Reading an antibody interface with a phage integrase SAM-like domain

The starting design is an antibody Fv whose heavy-chain loops sit over a lysine-rich helix end and the following loop of its target, while the light-chain loops reach nearby aromatic side chains. That target is a phage integrase SAM-like domain-containing protein from an unclassified Chryseobacterium, and the sequence may cover just one domain. All structures and outcomes here are computed predictions, and none comes from an assay.

Target sequence: MKNHFLGIDEKKMTIIEIFKDHNQQMKDLIGKSFSKGTWDRYETSLRHTKEFMKWKYKVSDMDERDINPAFISNYEFWLRTVRKCANNKAKQLIHRII

Starting design: VH: QVQLQQSGAELVRPGTSVKISCKASGYGVTKFFIGWVKQRPGHGLEWIGDIIPDDGSTNYNEKFKGKATLTADTSSSTAYMQLSSLTSEDSAVYFCATKKLENFYWGQGTTLTVSS VL: DIQMTQSSSSFSVSLGDRTTITCKASEDIYNQLAWFQQKPGNAPRLLISGASNLATGVPSRFSGSGSGKDYTLSITSLQTEDVATYYCQQQRSLLWTFGGGTKLEIK

This is the structural model for those sequences.
Amino acid sequence: MKNHFLGIDEKKMTIIEIFKDHNQQMKDLIGKSFSKGTWDRYETSLRHTKEFMKWKYKVSDMDERDINPAFISNYEFWLRTVRKCANNKAKQLIHRII
Amino acid sequence: QVQLQQSGAELVRPGTSVKISCKASGYGVTKFFIGWVKQRPGHGLEWIGDIIPDDGSTNYNEKFKGKATLTADTSSSTAYMQLSSLTSEDSAVYFCATKKLENFYWGQGTTLTVSS
Amino acid sequence: DIQMTQSSSSFSVSLGDRTTITCKASEDIYNQLAWFQQKPGNAPRLLISGASNLATGVPSRFSGSGSGKDYTLSITSLQTEDVATYYCQQQRSLLWTFGGGTKLEIK
Repeated sequence: MKNHFLGIDEKKMTIIEIFKDHNQQMKDLIGKSFSKGTWDRYETSLRHTKEFMKWKYKVSDMDERDINPAFISNYEFWLRTVRKCANNKAKQLIHRII
Repeated sequence: QVQLQQSGAELVRPGTSVKISCKASGYGVTKFFIGWVKQRPGHGLEWIGDIIPDDGSTNYNEKFKGKATLTADTSSSTAYMQLSSLTSEDSAVYFCATKKLENFYWGQGTTLTVSS
Repeated sequence: DIQMTQSSSSFSVSLGDRTTITCKASEDIYNQLAWFQQKPGNAPRLLISGASNLATGVPSRFSGSGSGKDYTLSITSLQTEDVATYYCQQQRSLLWTFGGGTKLEIK
């Protein structure tokens, strides 16, 4: 709505750009709002997200506007069956994008 | 929207090498893979391998390791496949291809003839 | 490697008839399957993605179905322009593989 009044479109972001921005904000708050361990888990989730995109889509990154519920369900499937990882912070962040 | 333009037909001698190009244009081309496919007359389609130009990562069909080398130049949005030690078995039409979400796009094909 | 088998290499079909083309995977591929049409001298054309999703610009007489290892492409009311070779491709593994192709001919 605000971009309509200004005649300026918001810059779209990629998934990796969103993750890096989020993780940098957390890094800046280590020792205040977040532990280093929490930040480490988000960095691991970023790495897993890159691996999944290469595995499923053969891409290094994706436009945020191309992410849909199928992306999330395929990612959860991949984590469980291929990566065999039960815990991942990426789901929470990706859900906020949608 | 995505368009793949391949280099022209090649006539080469056995034992030499050839390099086939695939120039991508359209929406976000540097952010998706380029795959390569071989089709010999009377044979079906074979996936050779793929490259993600953005970081140069590759996956090869084991059958084509040592035969095909995939590279890319992101500044020109062009992927390359080099075929080495050519024999008559390498005579085929070669396609580049890509997938973006659910859409699949093909180049026009490059005919390679290896003639003694 | 996941092997894809199209059991019929060719068959003849009458105009206006319905026909089906089958494709079997060597293991479950979870609907990660595409169908392509190819006419001589041309690049393949995408018909179906994700086992059942009709690609843009493809006539609705084409449809895809199946699950697990077994998939089909259906063409209803066959037209002359549908004479072609049809390939399935699995996209489940890192190495994408094609079926051997099925050529449709007119009776």

Numbering runs sequentially along each chain, rather than following an antibody scheme. Target Lys58 lies among heavy-chain Phe33, Asp50 and Ile52 and light-chain Leu94 and Trp96, forming a salt bridge with the aspartate. Heavy-chain Asp55 pairs with target Lys54, and light-chain Gln32 hydrogen-bonds to target Lys56. Light-chain Tyr30 and Arg92 rest against target Phe77. Each mutant is built on the running best and compared with it, beginning with this design.

With heavy-chain Lys31→Tyr/Ile52→Leu, the modelled interface is essentially unchanged. The lysine only grazes the target, whereas the tyrosine lies against target Asp61 and makes a backbone hydrogen bond with Ser60. The leucine keeps target Lys54 and Val59 as neighbours but exchanges Lys58 for Ser60. These contacts bring no net gain, and the starting design stays.

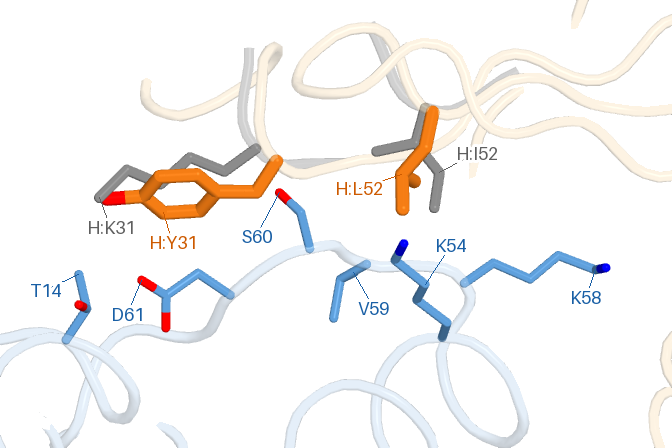
Heavy-chain Lys31→Tyr/Ile52→Leu near target Lys54, Lys58, Val59, Ser60 and Asp61, with old side chains gray, new ones orange and target residues blue. Throughout, dashed lines are the polar contacts of just the one model drawn; the text follows the consensus of the predictions, so the two can differ.

Light-chain Gln32→His makes the modelled interface deteriorate. The mutant cannot be placed reliably, so its contacts are unknown. Glutamine offers a flexible amide to target Lys56, and a stiffer ring may be unable to reproduce that hydrogen bond.

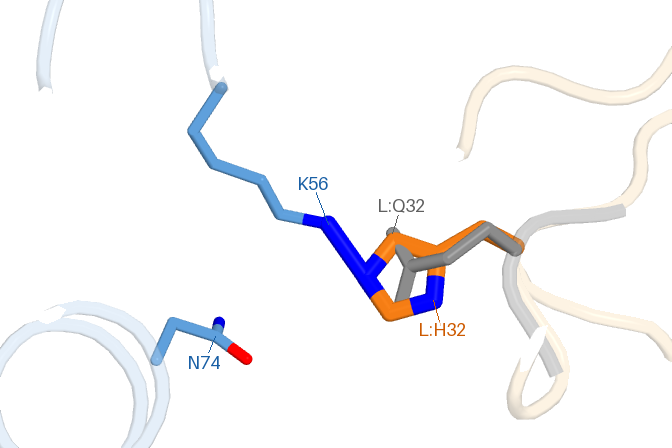
Light-chain Gln32→His with target Lys56 and Asn74.

Heavy-chain Ile52→Thr/Asp55→Ile leaves the modelled interface about level. Threonine trades hydrophobic contact for a hydrogen bond to the backbone of target Lys58. The new isoleucine touches target Ser60, giving up the salt bridge to Lys54. Elsewhere, heavy-chain Lys100 pairs with target Asp66, while heavy-chain Phe33 loses its backbone hydrogen bond to Lys58. Gains and losses appear to cancel, and neither replacement is kept.

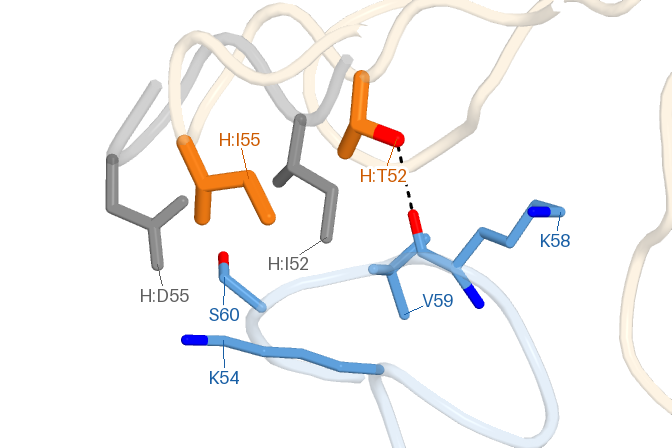
Heavy-chain Ile52→Thr/Asp55→Ile with target Lys54, Lys58, Val59 and Ser60.

After heavy-chain Phe33→Leu, the modelled interface deteriorates sharply. Phenylalanine lies against target Lys58 and also bonds to it backbone to backbone, but the mutant has no dependable placement. Leucine can offer the same backbone groups, so the likely loss is the flat ring, a good surface for a lysine's long hydrocarbon stem.

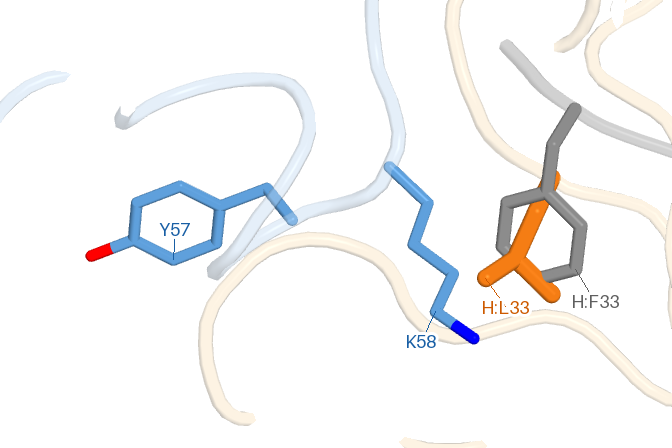
Heavy-chain Phe33→Leu with target Tyr57 and Lys58.

The modelled interface also deteriorates with heavy-chain Phe33→Trp/Ile52→Arg. Both original residues flank target Lys58, and the new arrangement is too uncertain to read. Tryptophan may be too bulky, or arginine may be repelled by target Lys54 and Lys58; this pair cannot distinguish the possibilities.

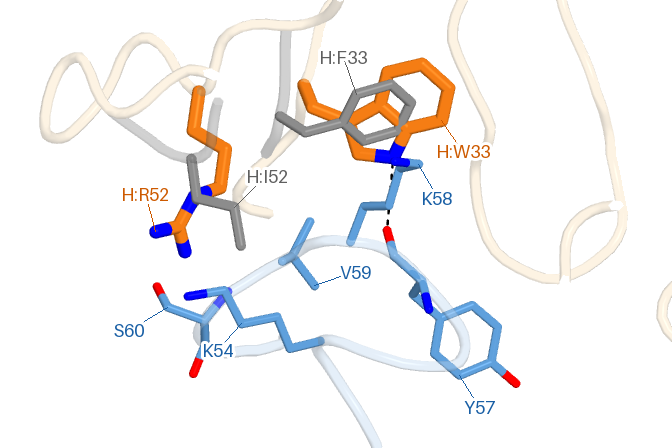
Heavy-chain Phe33→Trp/Ile52→Arg with target Lys54, Tyr57, Lys58, Val59 and Ser60.

Heavy-chain Phe33→Leu/Ser57→Gly brings a large deterioration in the modelled interface, again without a trustworthy pose. The original serine only brushes target Lys54. Since the leucine is very damaging alone, we learn little about glycine except that it provides no rescue.

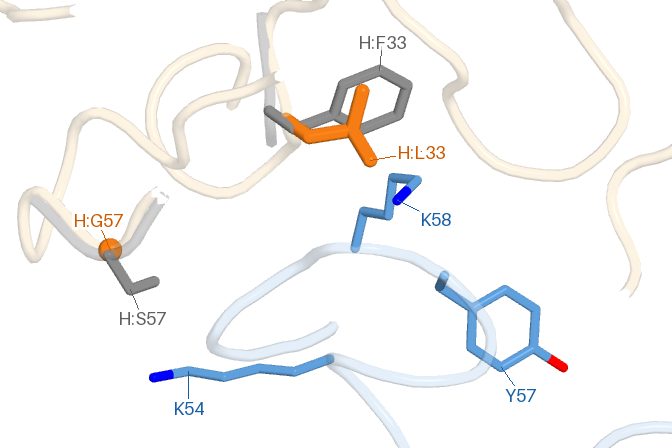
Heavy-chain Phe33→Leu/Ser57→Gly, laid onto the earlier design's pose, with target Lys54, Tyr57 and Lys58.

With heavy-chain Phe33→Tyr/Asp54→Glu, the modelled interface deteriorates severely. Both replacements look conservative: one adds a hydroxyl to the ring beside target Lys58, and the other lengthens the acid that hydrogen-bonds to target Ser60. Yet the binder finds no convincing position. A tight fit at either site could explain this.

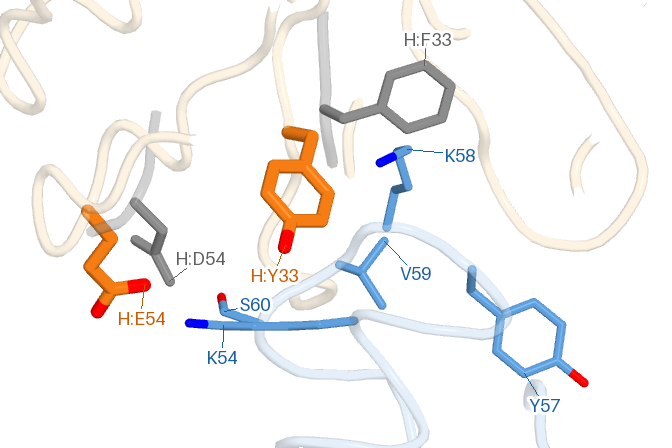
Heavy-chain Phe33→Tyr/Asp54→Glu with target Lys54, Tyr57, Lys58, Val59 and Ser60.

For heavy-chain Lys31→Asp/Phe32→Leu, the modelled interface holds roughly steady. Both new side chains merely skim target Val59, which the phenylalanine contacts more fully. Heavy-chain Lys100 gains a salt bridge to target Asp66, and heavy-chain Phe33 loses its backbone hydrogen bond. The mutant is not kept, but it suggests that the ring at heavy-chain position 32 is dispensable.

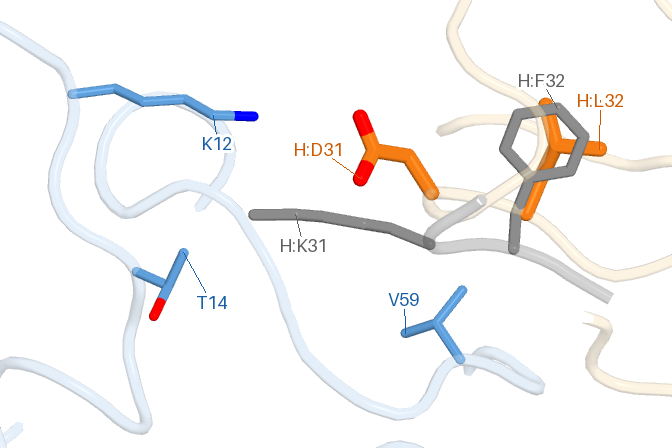
Heavy-chain Lys31→Asp/Phe32→Leu with target Lys12, Thr14 and Val59.

Heavy-chain Asp54→Arg causes the modelled interface to deteriorate steeply. A short acid bonded to target Ser60 becomes a long, positive side chain, and no reliable pose emerges. Size, charge near the target's lysines, or an altered binder loop shape could each be responsible.

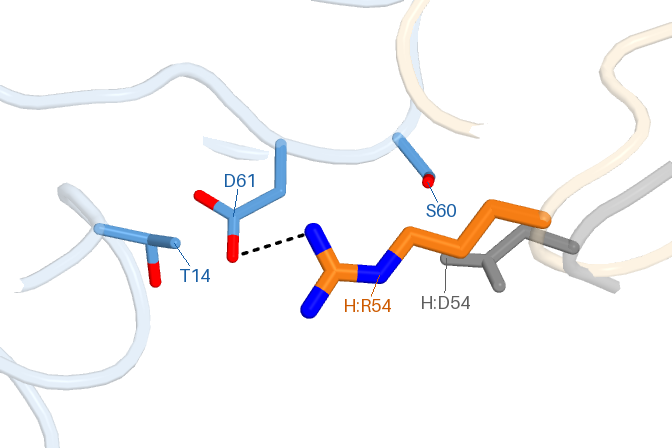
Heavy-chain Asp54→Arg with target Thr14, Ser60 and Asp61.

Combining heavy-chain Asp54→Thr with light-chain Leu94→Trp makes the modelled interface deteriorate. The aspartate bonds to target Ser60, while the leucine touches target Trp55 and uses its backbone to bond to Lys58. The mutant's placement is uncertain, so losing the acid and crowding by tryptophan both remain possible causes.

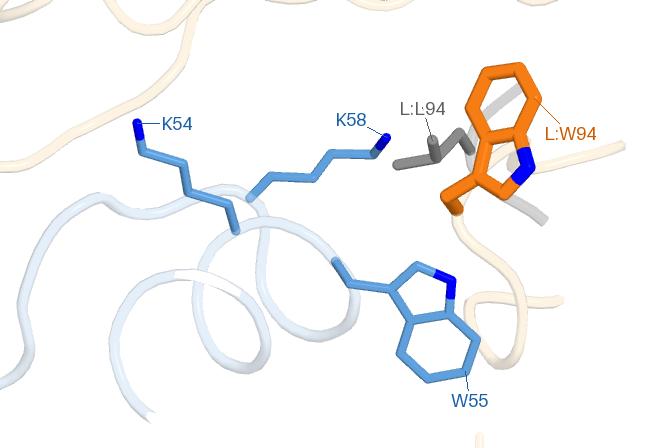
Light-chain Leu94→Trp with target Lys54, Trp55 and Lys58.

The modelled interface deteriorates greatly with heavy-chain Asp50→Thr/Asp55→Glu, and the new contacts cannot be trusted. The original aspartates pair with target Lys58 and Lys54, respectively. Glutamate preserves a negative charge, but threonine removes the one beside the enclosed Lys58. That makes threonine the stronger suspect, although it is not tested alone.

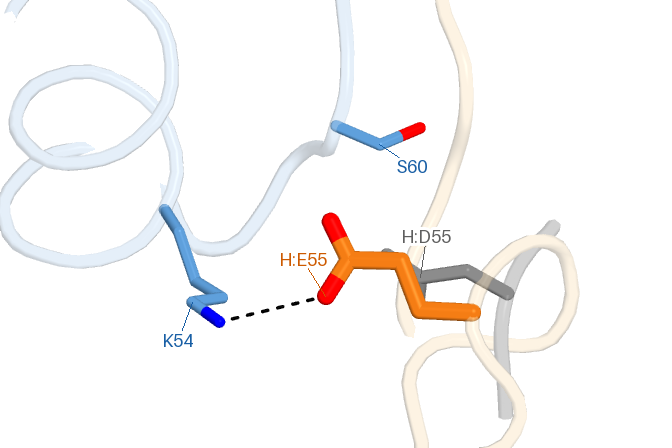
Heavy-chain Asp55→Glu with target Lys54 and Ser60.

With heavy-chain Lys31→Arg and light-chain Arg92→His, the modelled interface improves. The heavy-chain arginine settles against target Val59 and Asp61, which lysine hardly reaches. At light-chain position 92, contact with target Phe77 gives way to contact with Val82 and hydrogen bonds to Trp55, one through the binder's backbone. Heavy-chain Lys99 also bonds to the backbone of target Lys56, though it brings like charges close. The hydrogen bonds from heavy-chain Phe33 and Asp54 disappear, so neither seems essential. Both replacements enter the running best.

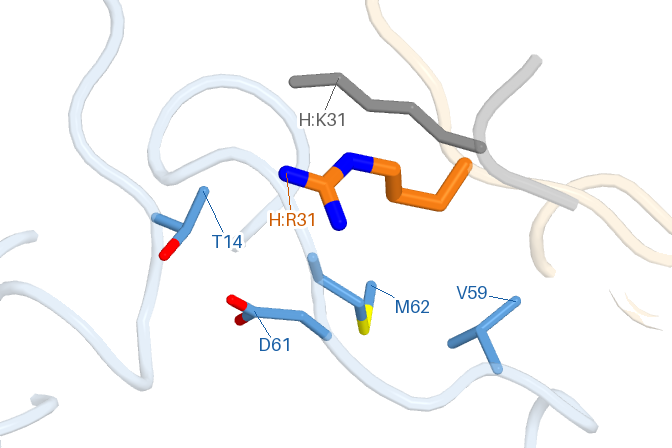
Heavy-chain Lys31→Arg with target Thr14, Val59, Asp61 and Met62, the old binder laid onto the new pose.

Heavy-chain Leu101→Tyr with light-chain Trp96→Arg makes the modelled interface deteriorate. The pose shifts: leucine rests on target Tyr57, whereas tyrosine reaches Met62 and hydrogen-bonds to Asp66. The new arginine still touches target Lys58, but puts positive charge beside it. Heavy-chain Arg31 gains a salt bridge to target Asp63, while heavy-chain Lys99 loses its bond to Lys56. Charge repulsion or the added bulk may outweigh the gains.

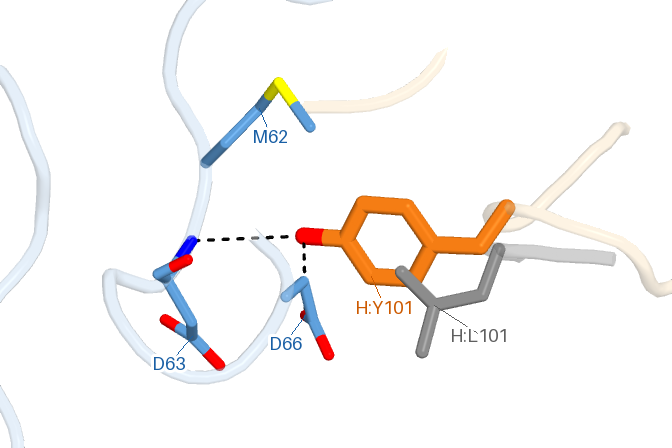
Heavy-chain Leu101→Tyr with target Met62, Asp63 and Asp66, the old binder laid onto the new pose.

On making heavy-chain Ser57→Glu, the modelled interface improves. Serine scarcely reaches target Lys54, while the longer, negative glutamate forms a salt bridge with it. This replacement comes alone and no other contact changes, so the charge pairing is the likely reason. It joins the running best.

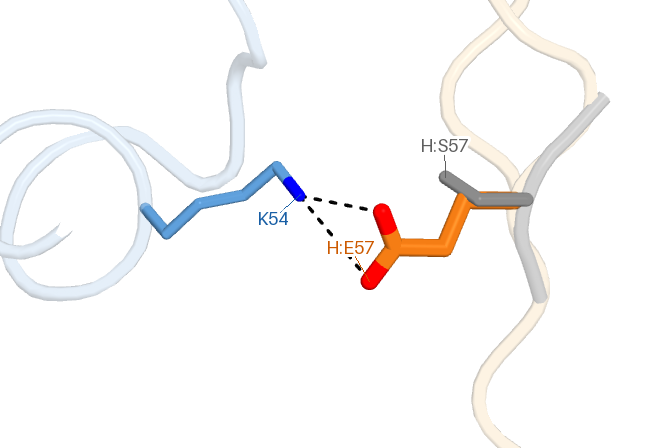
Heavy-chain Ser57→Glu with target Lys54.

Light-chain Gln32→Phe makes the modelled interface deteriorate drastically. The ring contacts target Trp55, Lys56 and Phe77, but cannot make glutamine's hydrogen bond to Lys56. Nearby, light-chain His92 loses a hydrogen bond to target Trp55, and heavy-chain Glu102 loses one to Asn74. Together with the earlier histidine, this suggests that a ring fits poorly into these polar contacts.

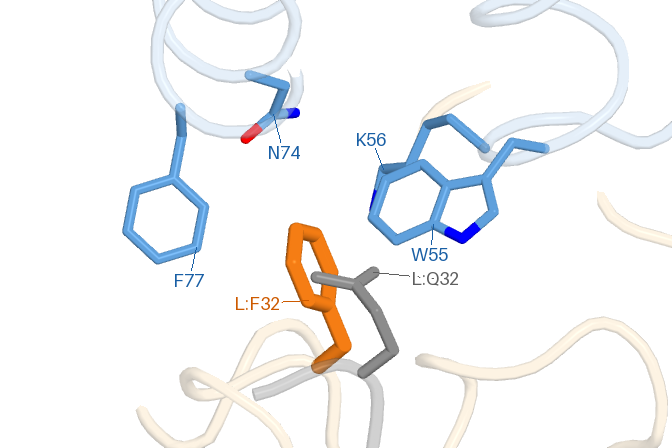
Light-chain Gln32→Phe with target Trp55, Lys56, Asn74 and Phe77.

For heavy-chain Asp55→Glu/Leu101→Phe, the modelled interface deteriorates. The aspartate lies only loosely near target Lys54 and Ser60 in the running best, and glutamate makes a hydrogen bond to Ser60. Phenylalanine leaves leucine's partner, target Tyr57, for Asp66 and Asn68. Heavy-chain Arg31 pairs with target Asp66 but also approaches the like-charged Arg65. Both aromatics tried at heavy-chain position 101 leave Tyr57 and accompany a decline, although neither is tested alone.

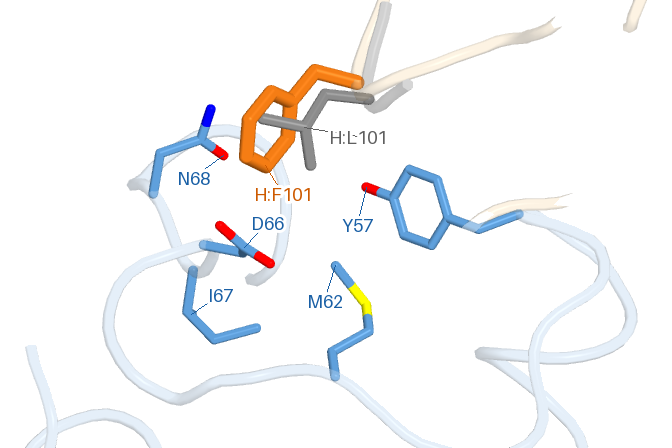
Heavy-chain Leu101→Phe with target Tyr57, Met62, Asp66, Ile67 and Asn68.

With light-chain His92→Arg, which restores the starting residue, the modelled interface deteriorates heavily. Arginine lies against target Trp55 but makes none of histidine's hydrogen bonds to it. This single reversal shows that histidine matters in the running best, probably because its compact polar ring suits that bonding geometry.

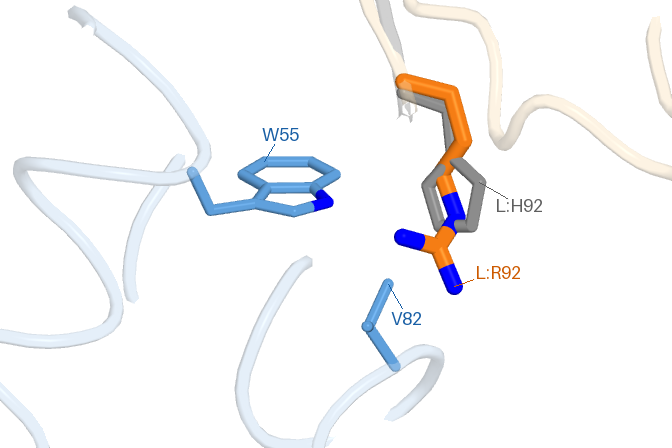
Light-chain His92→Arg with target Trp55 and Val82.

Heavy-chain Phe32→Ser with light-chain Trp96→Tyr improves the modelled interface. Serine gives up close contact with target Val59, while tyrosine keeps an aromatic face against target Lys58. Heavy-chain Arg31 and Phe33 gain backbone hydrogen bonds with target Ser60 and Lys58, respectively, and heavy-chain Tyr27 reaches target Asp63. Heavy-chain Lys99 no longer crowds the charge of target Lys56, though heavy-chain Ile52 loses contact with Lys58 and Glu102 its bond to Asn74. Smaller side chains may let the backbones meet, but the two replacements cannot be credited separately. Both are kept.

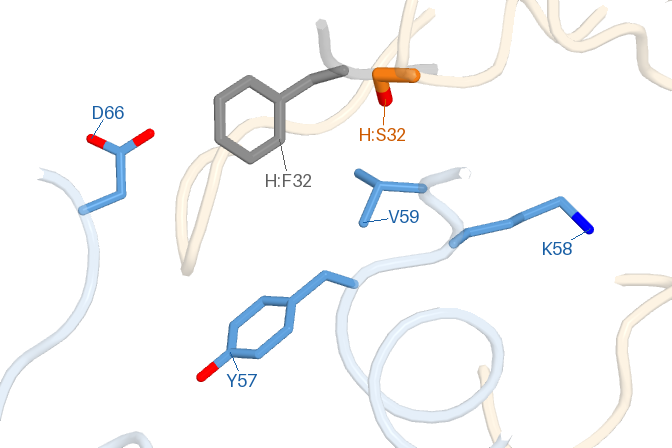
Heavy-chain Phe32→Ser with target Tyr57, Lys58, Val59 and Asp66.

This last mutant is the best design overall, carrying heavy-chain Lys31→Arg/Phe32→Ser/Ser57→Glu and light-chain Arg92→His/Trp96→Tyr. Its modelled interface is greatly improved over the start, although the prediction is only moderately confident.

Final design: VH: QVQLQQSGAELVRPGTSVKISCKASGYGVTRSFIGWVKQRPGHGLEWIGDIIPDDGETNYNEKFKGKATLTADTSSSTAYMQLSSLTSEDSAVYFCATKKLENFYWGQGTTLTVSS VL: DIQMTQSSSSFSVSLGDRTTITCKASEDIYNQLAWFQQKPGNAPRLLISGASNLATGVPSRFSGSGSGKDYTLSITSLQTEDVATYYCQQQHSLLYTFGGGTKLEIK

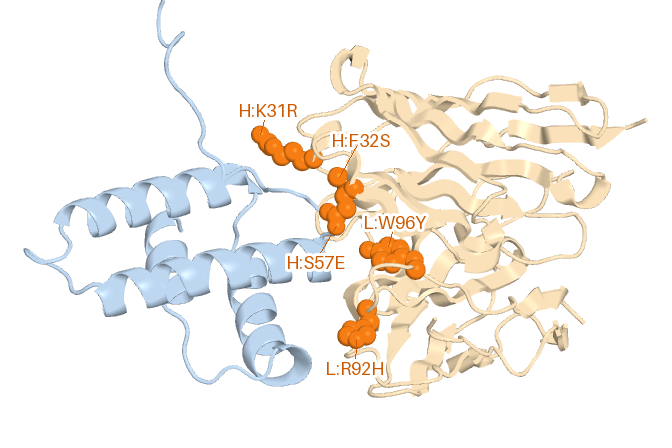
The final complex, with the target pale blue, the binder pale orange and side chains that differ from the start as orange spheres.

The predictions favor a binder organized around target Lys58, with phenylalanine at heavy-chain 33, an acid at heavy-chain 50 and an aromatic at light-chain 96. Backbone hydrogen bonds from heavy-chain 31 and 33 and light-chain 94 hold the target loop, with a small residue accepted at heavy-chain 32. Target Lys54 is best met by acids, especially glutamate at heavy-chain 57 alongside Asp55. Target Trp55 and Lys56 call for well-placed polar partners: light-chain His92 and Gln32, supported by heavy-chain Glu102. At the edges, light-chain Tyr30 covers target Phe77, Thr81 and Val82, and heavy-chain Tyr27 meets target Asp63 and Arg65.

The same predictions argue against rings at light-chain 32, leucine at heavy-chain 33, and arginine at heavy-chain 54 or light-chain 92. More tentatively, because the evidence comes from paired replacements, they discourage enlarging heavy-chain Phe33 or Leu101, removing the acid at heavy-chain 50, and placing positive charge beside target Lys58.